Mutating a nanobody against a putative pre-16S rRNA nuclease

The target was a putative pre-16S rRNA nuclease from the Parcubacteria group, possibly a single domain of the protein. Its site combined a stretch of beta strand with neighbouring helices.

Target sequence: MSKYLGIDYGDKRIGIAISDEEGRFAFPRDVVLNEQGKLQECLDKIIEKENISAIIVGLPLNFRMKDTAQTTKVRRFGKFLQEKFHKEVIFENEILSTKESERFGGSTKEMIDASSAALILQSYLSRLK

Starting nanobody: QVQLQESGGGLVQPGGSLRLSCSASGSLAKFVMVGWYRQALGKQRELVANILGNRFSQYIDSVKGRFTISRDNAKNMVYLQMNSLKPEDTAVYFCNAMRLIGHWYSRSTHYWGQGTQVTVSS

Computed backbone of the complex, before any changes:
């Protein structure tokens, strides 16, 4: 009985998803501005309320599986999460282009961000089975 | 406030098919996730299938290959095509849609239909 948290890190907004209690399915949960106080407040509430096993963070690699400048920011963010919340942080490799993220088509930026967080988390959960 | 209304339930023989429809009173395109849940007598409501965004569909193992979920944002409809129905599929089926609501940051809000009965018996 443990839930997983999924995070799509962005410079302006962060998408957040959460799993069911059995760790089978990911659901979009929040989109929050990437402002230190607001993000931390949101995560504090989620982690206080839910029994989180691990935090899954999308790692945006290029199609050759190499780090980008954004990848470096995401790794730093993951270290912050591990140190602040004392939870295992797992990176899920994202080889999806921006266009594939936009295949949610006609969606708002919030819908895209939350959907991406859920997709990242779902990809991880599917590998656990 | 969005209202969801299911239709298409009924009595069917094992091996038969039904297509459930869910009509939304507002723009379905605003919903980040749509899905179908079911509740059998004496059991808790369980997920059957959902669509994340417009195209990423997921199913519980017991319905994979038999059920197909789809959404039509232009018509504000969600569908569940149910083939090869079994007695264990008997339940009330609920449409669910989820959107993000908020000004400074968005939080998920779920909307539910009233349910439609599906009964599979000989």
């Amino acid at each position: 009985m443990s839930k997983y948290l999924g995070i799509d890190y962005g410079d302006k907004r962060i998408g957040i998803a959460i799993s069911d209690e059995e760790g089978r399915f990911a659901f979009p949960r929040d989109v929050v501005l990437n402002e230190q106080g607001k993000l931390q407040e949101c995560l504090d509430k989620i982690i206080e309320k839910e029994n989180i096993s691990a935090i899954i963070v999308g790692l945006p690699l290029n199609f050759r599986m190499k780090d980008t400048a954004q990848t470096t920011k995401v790794r730093r963010f993951g270290k912050f999460l591990q140190e602040k919340f004392h939870k295992e942080v797992i990176f899920e490799n994202e080889i999806l282009s921006t266009k594939e993220s936009e295949r949610f088509g006609g969606s708002t930026k919030e819908m895209i961000d939350a959907s991406s967080a859920a997709l990242i988390l779902q990809s991880y959960l599917s590998r656990l089975k | 406030q969005v209202q969801l209304q299911e239709s298409g339930g009924g009595l069917v023989q094992p091996g038969g098919s039904l297509r459930l429809s869910c009509s939304a009173s507002g723009s379905l395109a605003k919903f980040v996730m749509v899905g179908w849940y079911r509740q059998a007598l004496g059991k808790q409501r369980e997920l059957v299938a959902n669509i994340l965004g417009n195209r990423f569909s997921q199913y519980i193992d017991s319905v994979k290959g038999r059920f197909t979920i789809s959404r039509d944002n232009a018509k504000n409809m969600v569908y569940l095509q149910m083939n090869s129905l079994k007695p264990e599929d008997t339940a009330v089926y609920f449409c669910n849609a989820m959107r993000l609501i908020g000004h400074w940051y968005s939080r998920s809000t779920h909307y539910w239909g009233q349910g439609t009965q599906v009964t599979v018996s000989s």

All structures and effects on binding were computed by a predictive model; none was measured. Numbering is sequential along each chain and follows no antibody scheme.

At the start, binder V32 and M33 (CDR1), L52 (CDR2) and M98 (CDR3) gathered around target P28. Binder L47, Q58 and I60 covered target F25, while binder S106 and S108 formed backbone hydrogen bonds with target V31 and R29. Each round mutated the working design, meaning the best so far, and was compared with it.

1. Relative to the starting design, V32A+R55Y made a far poorer predicted binder, and the pair was dropped. Binder V32 had rested against target P28, M111 and S115, while R55 in CDR2 had only grazed target R103. The variant could not be placed reliably. Alanine may have underfilled a largely nonpolar patch, but the two mutations were not separated.

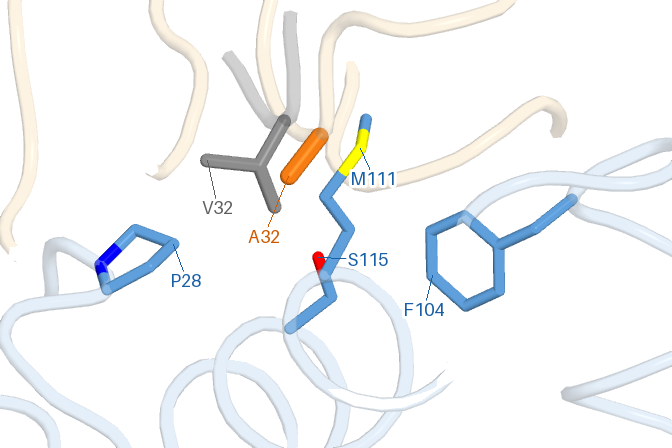
V32A beside target P28, F104, M111 and S115, with the old side chain gray, the new one orange and target residues blue. In every panel, a dashed line is a polar contact in that particular model; the text follows the consensus of the predictions, so the two can differ.

2. Y59L+R107N also came out far worse than the working design in the prediction. Binder Y59 in CDR2 had lightly touched target F25, and R107 in CDR3 had brushed target R29 and D30. No dependable pose emerged, and such marginal contacts did not explain the loss.

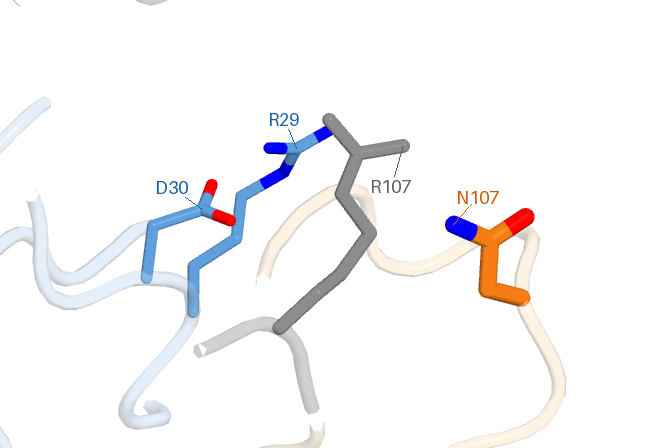
R107N near target R29 and D30, with the variant laid onto the earlier pose.

3. V32I+L52I brought a predicted affinity gain and was carried forward. Binder I32 kept target P28 and M111 and exchanged S115 for A114, while I52 kept target P28, S115 and A118 but gave up L119. Binder L47, L100 and W104 gained packing along the target strand, although M33 left P28. One residue grew by a carbon and the other changed its branching, so the pair probably refined an existing hydrophobic fit.

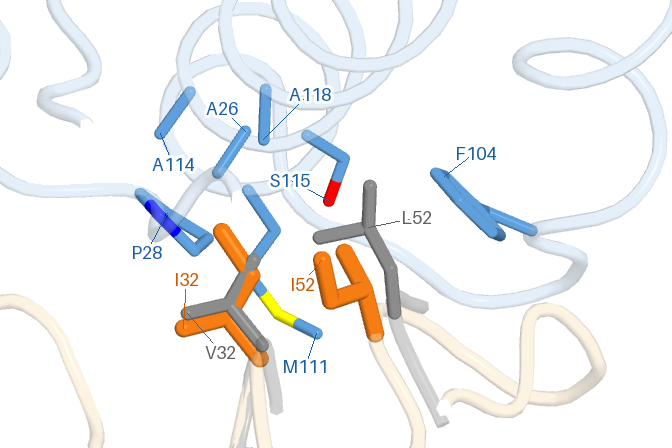
V32I+L52I among target P28, M111, A114, S115 and A118.

4. As a result of F31Y+Y105F, predicted affinity was lost, and the working design stayed unchanged. Binder position 31 in CDR1 skimmed target M111 with either ring. In CDR3, Y105 had hydrogen-bonded to target D30 and lain against D30, V32 and C42, whereas phenylalanine retained only V32. Binder W104 also lost its hold on target V32 and L33. The missing hydroxyl may have mattered for seating an aromatic ring here.

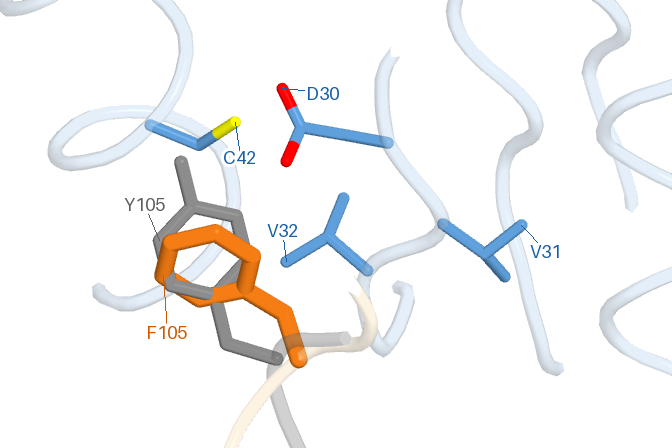
Y105F beside target D30, V31, V32 and C42.

5. G53F+W104Y was predicted to make the nanobody bind better, and the variant became the working design. In CDR2, G53 had scarcely reached target S115, but phenylalanine spread across target F104, S107, M111, I112 and S115. Nearby, binder R55 gained hydrogen bonds to target S115 and S116. In CDR3, Y104 preserved tryptophan's backbone bond to target L33 and its packing with L33 and K38, though not V32. Binder Y105 lost its bond to target D30. Covering the helical surface with a ring was a plausible source of the gain, but neither mutation was tested alone.

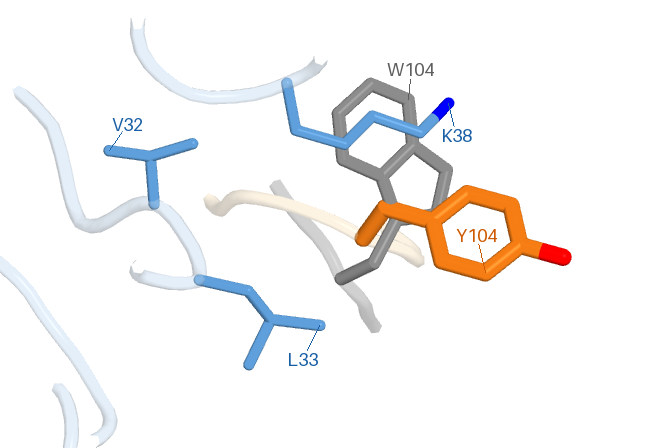
W104Y beside target V32, L33 and K38.

6. After K30R+R107E, predicted binding appeared about unchanged, and the pair was not kept. Binder K30 in CDR1 had grazed target G106 and M111, and arginine grazed only M111. Binder R107 had sat near the similarly charged target K45, while glutamate found no steady partner. Any relief of repulsion may have been offset by the packing that binder I32, F53 and R55 lost.

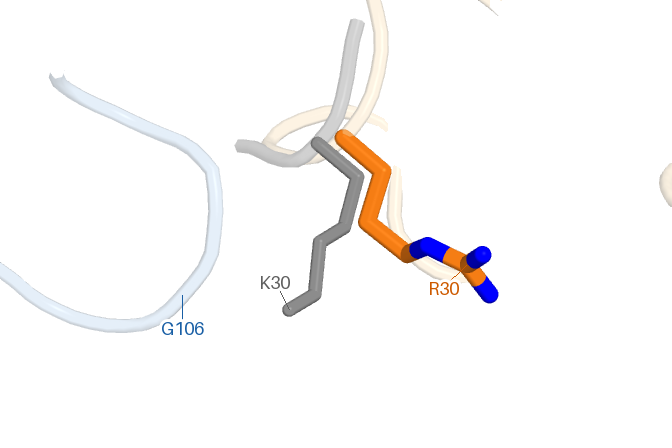
K30R near target G106.

7. Compared with the working design, I32W+R55T gave a much poorer modelled binder. Tryptophan kept target P28, M111 and A114, left S115 and extended to R29 and D30, while binder S108 lost its backbone bond to R29. Binder R55 had hydrogen-bonded to target S115, S116 and the I112 backbone, but threonine only just reached S115. Crowding at the strand, the loss of arginine's reach, or both could have been responsible.

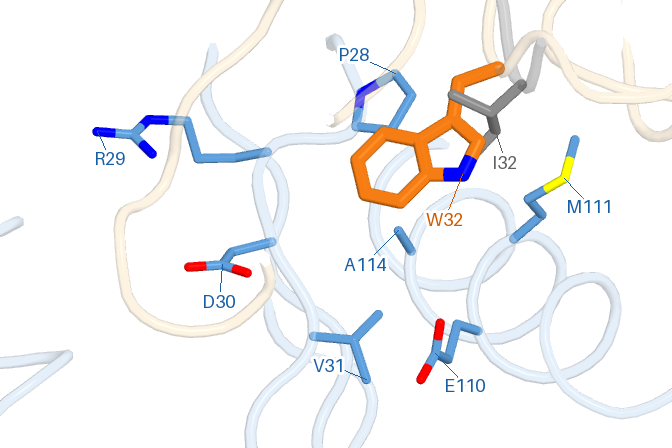
I32W among target P28, R29, D30, M111 and A114.

8. K30R+S108Y fared far worse in the computed comparison and gave no trustworthy pose. Binder K30 had been peripheral, and its mutation had been tolerated in round 6, so suspicion fell on S108Y. Binder S108 had paired backbone to backbone with target R29, a close approach that a bulky ring might obstruct.

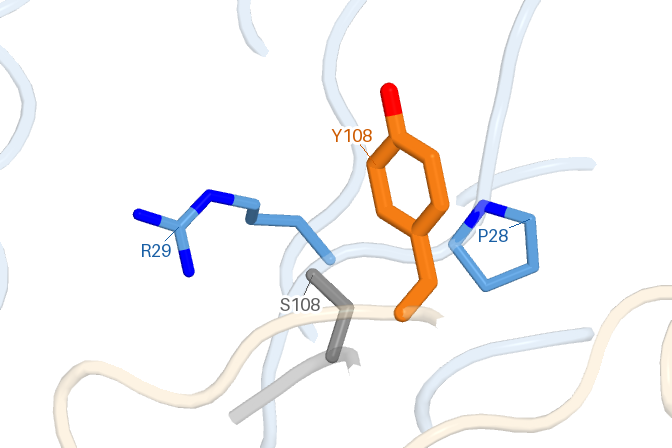
S108Y beside target P28 and R29.

9. I32V+R107E led to a large predicted affinity loss, with no reliable placement. Binder I32 had fitted against target P28, M111, A114 and S115, and R107 had lain near target K45. Since R107E was part of the neutral pair in round 6, shortening I32 seemed the likelier cause. Valine had served in the starting design, however, so its effect may depend on the surrounding sequence.

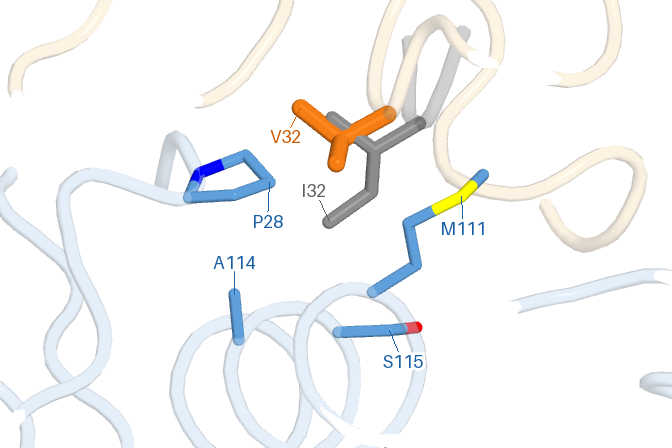
I32V among target P28, M111, A114 and S115.

10. With M98Y+Y104E, much of the expected affinity was lost. Binder Y98 kept methionine's contact with target P28 and added a hydrogen bond to its backbone. Binder E104, however, merely brushed target V32, giving up tyrosine's backbone bond to L33 and its packing with L33 and K38. Binder L47, I52 and R55 lost contacts too. The new hydrogen bond apparently could not make up for the losses.

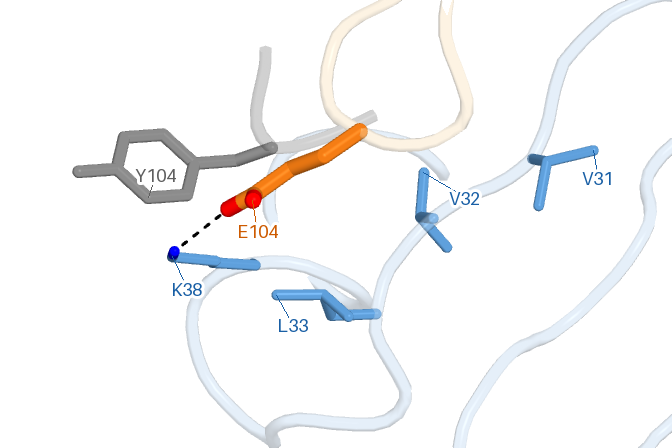
Y104E near target V31, V32, L33 and K38.

11. F31R+Y105M was modelled as making the nanobody bind far worse. Binder F31 had lightly touched target M111, and Y105 had leaned on target V32. The variant's pose was too uncertain to interpret, and these modest earlier contacts did not account for so large a drop.

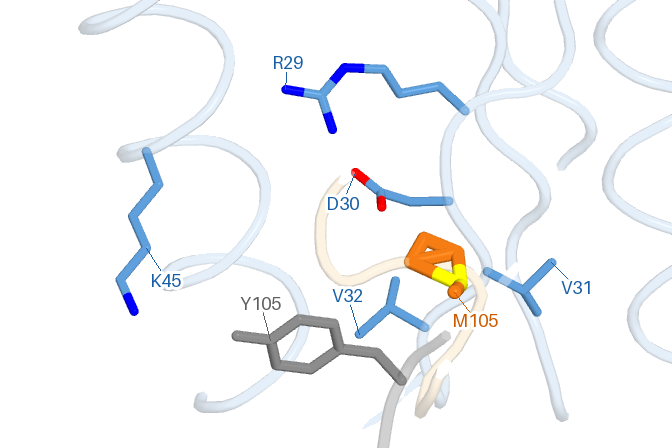
Y105M near target R29, D30, V32 and K45, with the variant laid onto the earlier pose.

12. After F56W+S108N, predicted binding was sharply reduced, and no convincing pose was found. Binder F56 in CDR2 had nestled against target A118, L119 and Q122, where tryptophan may have been too large. Binder S108, the backbone partner of target R29, was also enlarged, as in round 8. Either change could have disrupted the fit.

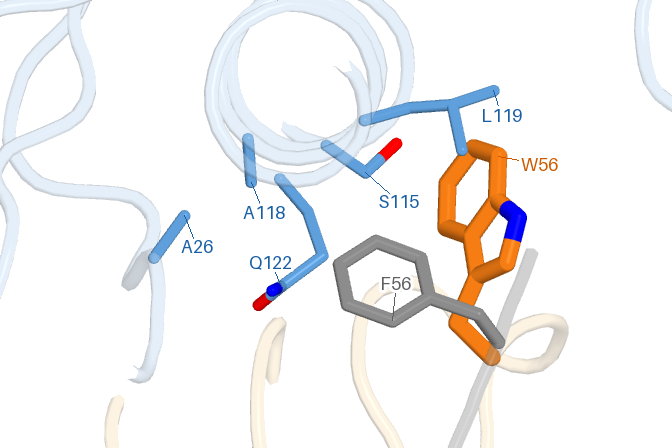
F56W near target A118, L119 and Q122, with the variant laid onto the earlier pose.

13. Relative to the working design, F56N+R107K made a far weaker predicted binder, whose position remained uncertain. Lysine preserved the positive charge that had lain near target K45. Asparagine was the more drastic change, putting a small polar group where a ring had covered target A118, L119 and Q122. That made F56N the more probable cause, though it was not isolated.

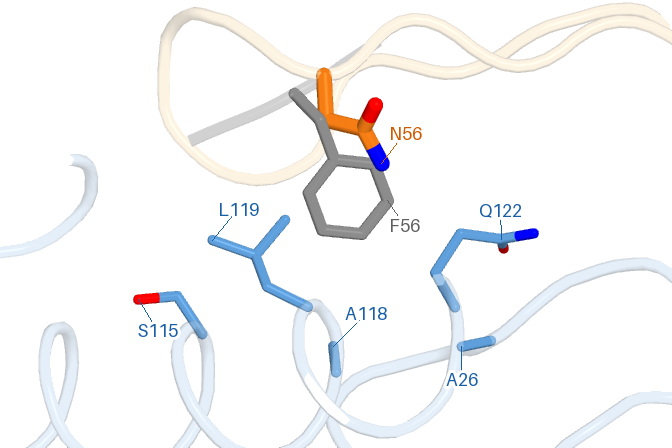
F56N beside target A26, A118, L119 and Q122.

14. Q58A+L100M was computed to be worse than the working design. In CDR2, alanine still touched target F25 but could not form glutamine's hydrogen bonds to Q122 and the A26 backbone. Binder position 100 in CDR3 moved from target E110 to P28. The whole pose shifted, drawing binder I32 off target M111 and A114, and I52 off P28 toward L119 and Q122. The glutamine's bonds may have helped to hold the nanobody in register.

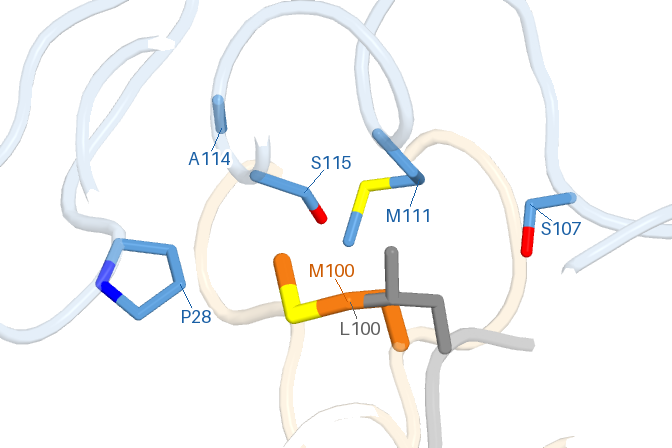
L100M near target P28, M111, A114 and S115, with the old binder laid onto the new pose.

15. R55E alone produced a large loss of predicted affinity, with no credible pose. Binder R55 had hydrogen-bonded to target S115, S116 and the I112 backbone, and had lain along S115, S116 and L119. Glutamate is shorter and oppositely charged, and its carboxylate cannot donate hydrogen bonds. The site probably favored a long, flexible donor, which also fitted the losses with pairs containing R55Y and R55T.

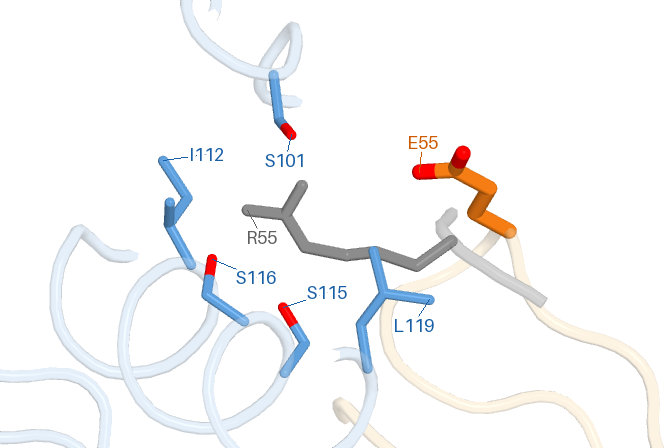
R55E near target I112, S115, S116 and L119, with the variant laid onto the earlier pose.

16. As a result of I32V+M98F, modelled affinity fell steeply, and the variant could not be positioned with confidence. Both original binder residues had pressed against target P28, so shrinking one and stiffening the other may have spoiled the fit around that proline. As in round 9, the share due to I32V was unresolved.

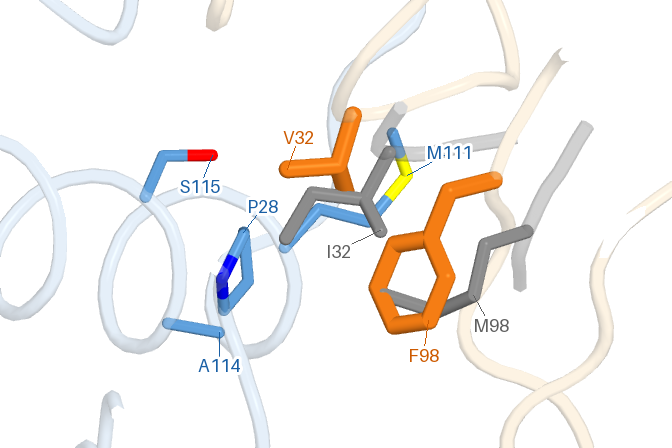
I32V+M98F around target P28, M111, A114 and S115.

17. Y105G was predicted to make the nanobody bind better, and it was kept. Binder Y105 had rested on target V32, whereas glycine used its backbone to hydrogen-bond with target R29 and D30. Binder S106 gained a backbone bond to target D30, and Y104 picked up target V32 and C42, although R55 lost its contacts with target S115 and L119. Glycine's flexibility and small size probably let CDR3 settle against the strand, an option that phenylalanine and methionine would not have offered.

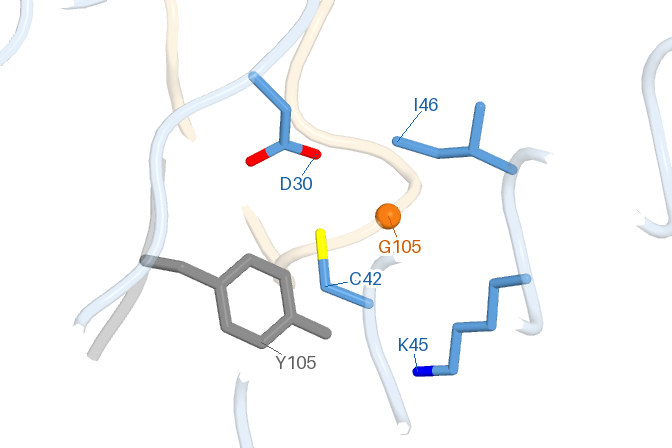
Y105G near target D30, C42, K45 and I46, with the old binder laid onto the new pose.

18. After K30S+N54P, binding was expected to be reduced, and the pair was discarded. Binder position 30 still only skimmed target M111. In CDR2, N54 had lacked a steady partner, and proline gained contact with target F104. However, binder F53 traded its packing against target S115 for a backbone hydrogen bond, and R55 lost target S116. Proline's constrained backbone may have displaced its neighbours.

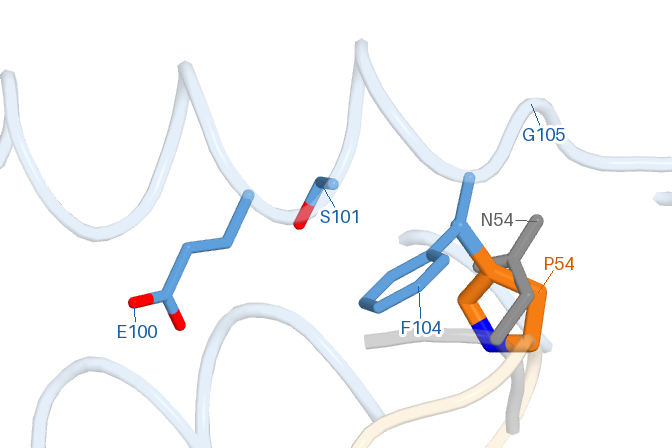
N54P beside target E100, S101, F104 and G105.

The best design came from round 17 and carried V32I+L52I+G53F+W104Y+Y105G. It was predicted to bind far better than the start, with a confidently modelled interface.

Final nanobody: QVQLQESGGGLVQPGGSLRLSCSASGSLAKFIMVGWYRQALGKQRELVANIIFNRFSQYIDSVKGRFTISRDNAKNMVYLQMNSLKPEDTAVYFCNAMRLIGHYGSRSTHYWGQGTQVTVSS

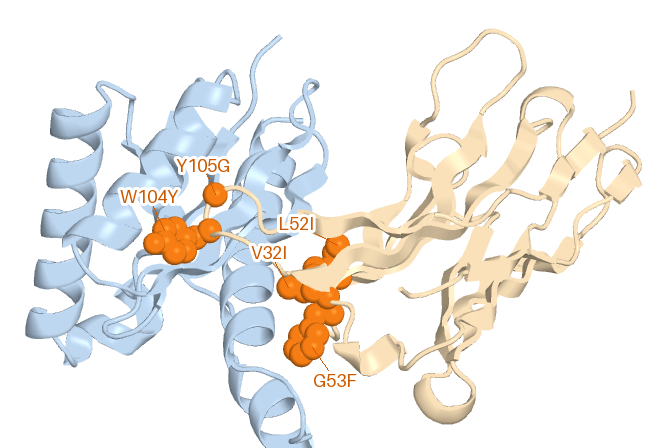
The final complex, with the target pale blue, the binder pale orange and side chains that differ from the start as orange spheres.

The predictions favored a closely fitted hydrophobic centre. Binder I32, I52 and M98 surrounded target P28, while M33 and the framework residues L47 and I60 covered target F25 and F27. On the helical surface, binder F53 met target M111, I112 and S115, and F56 met target A118, L119 and Q122. Long polar side chains anchored this area, with binder R55 bonding to target S116 and the I112 backbone, and Q58 to target Q122 and the A26 backbone.

In CDR3, they favored an aromatic residue at binder position 104, against target V32, K38 and C42, followed by glycine at 105. Binder residues 105 to 108 then hydrogen-bonded along target R29 and D30, and R107 formed a salt bridge with target E110.

The clearest thing to avoid was glutamate at binder position 55. On the less certain evidence of paired mutations, the predictions also disfavored shrinking or greatly enlarging binder I32, replacing F56 or Q58, and enlarging S108, as well as a ring at 98, proline at 54 or an acid at 104.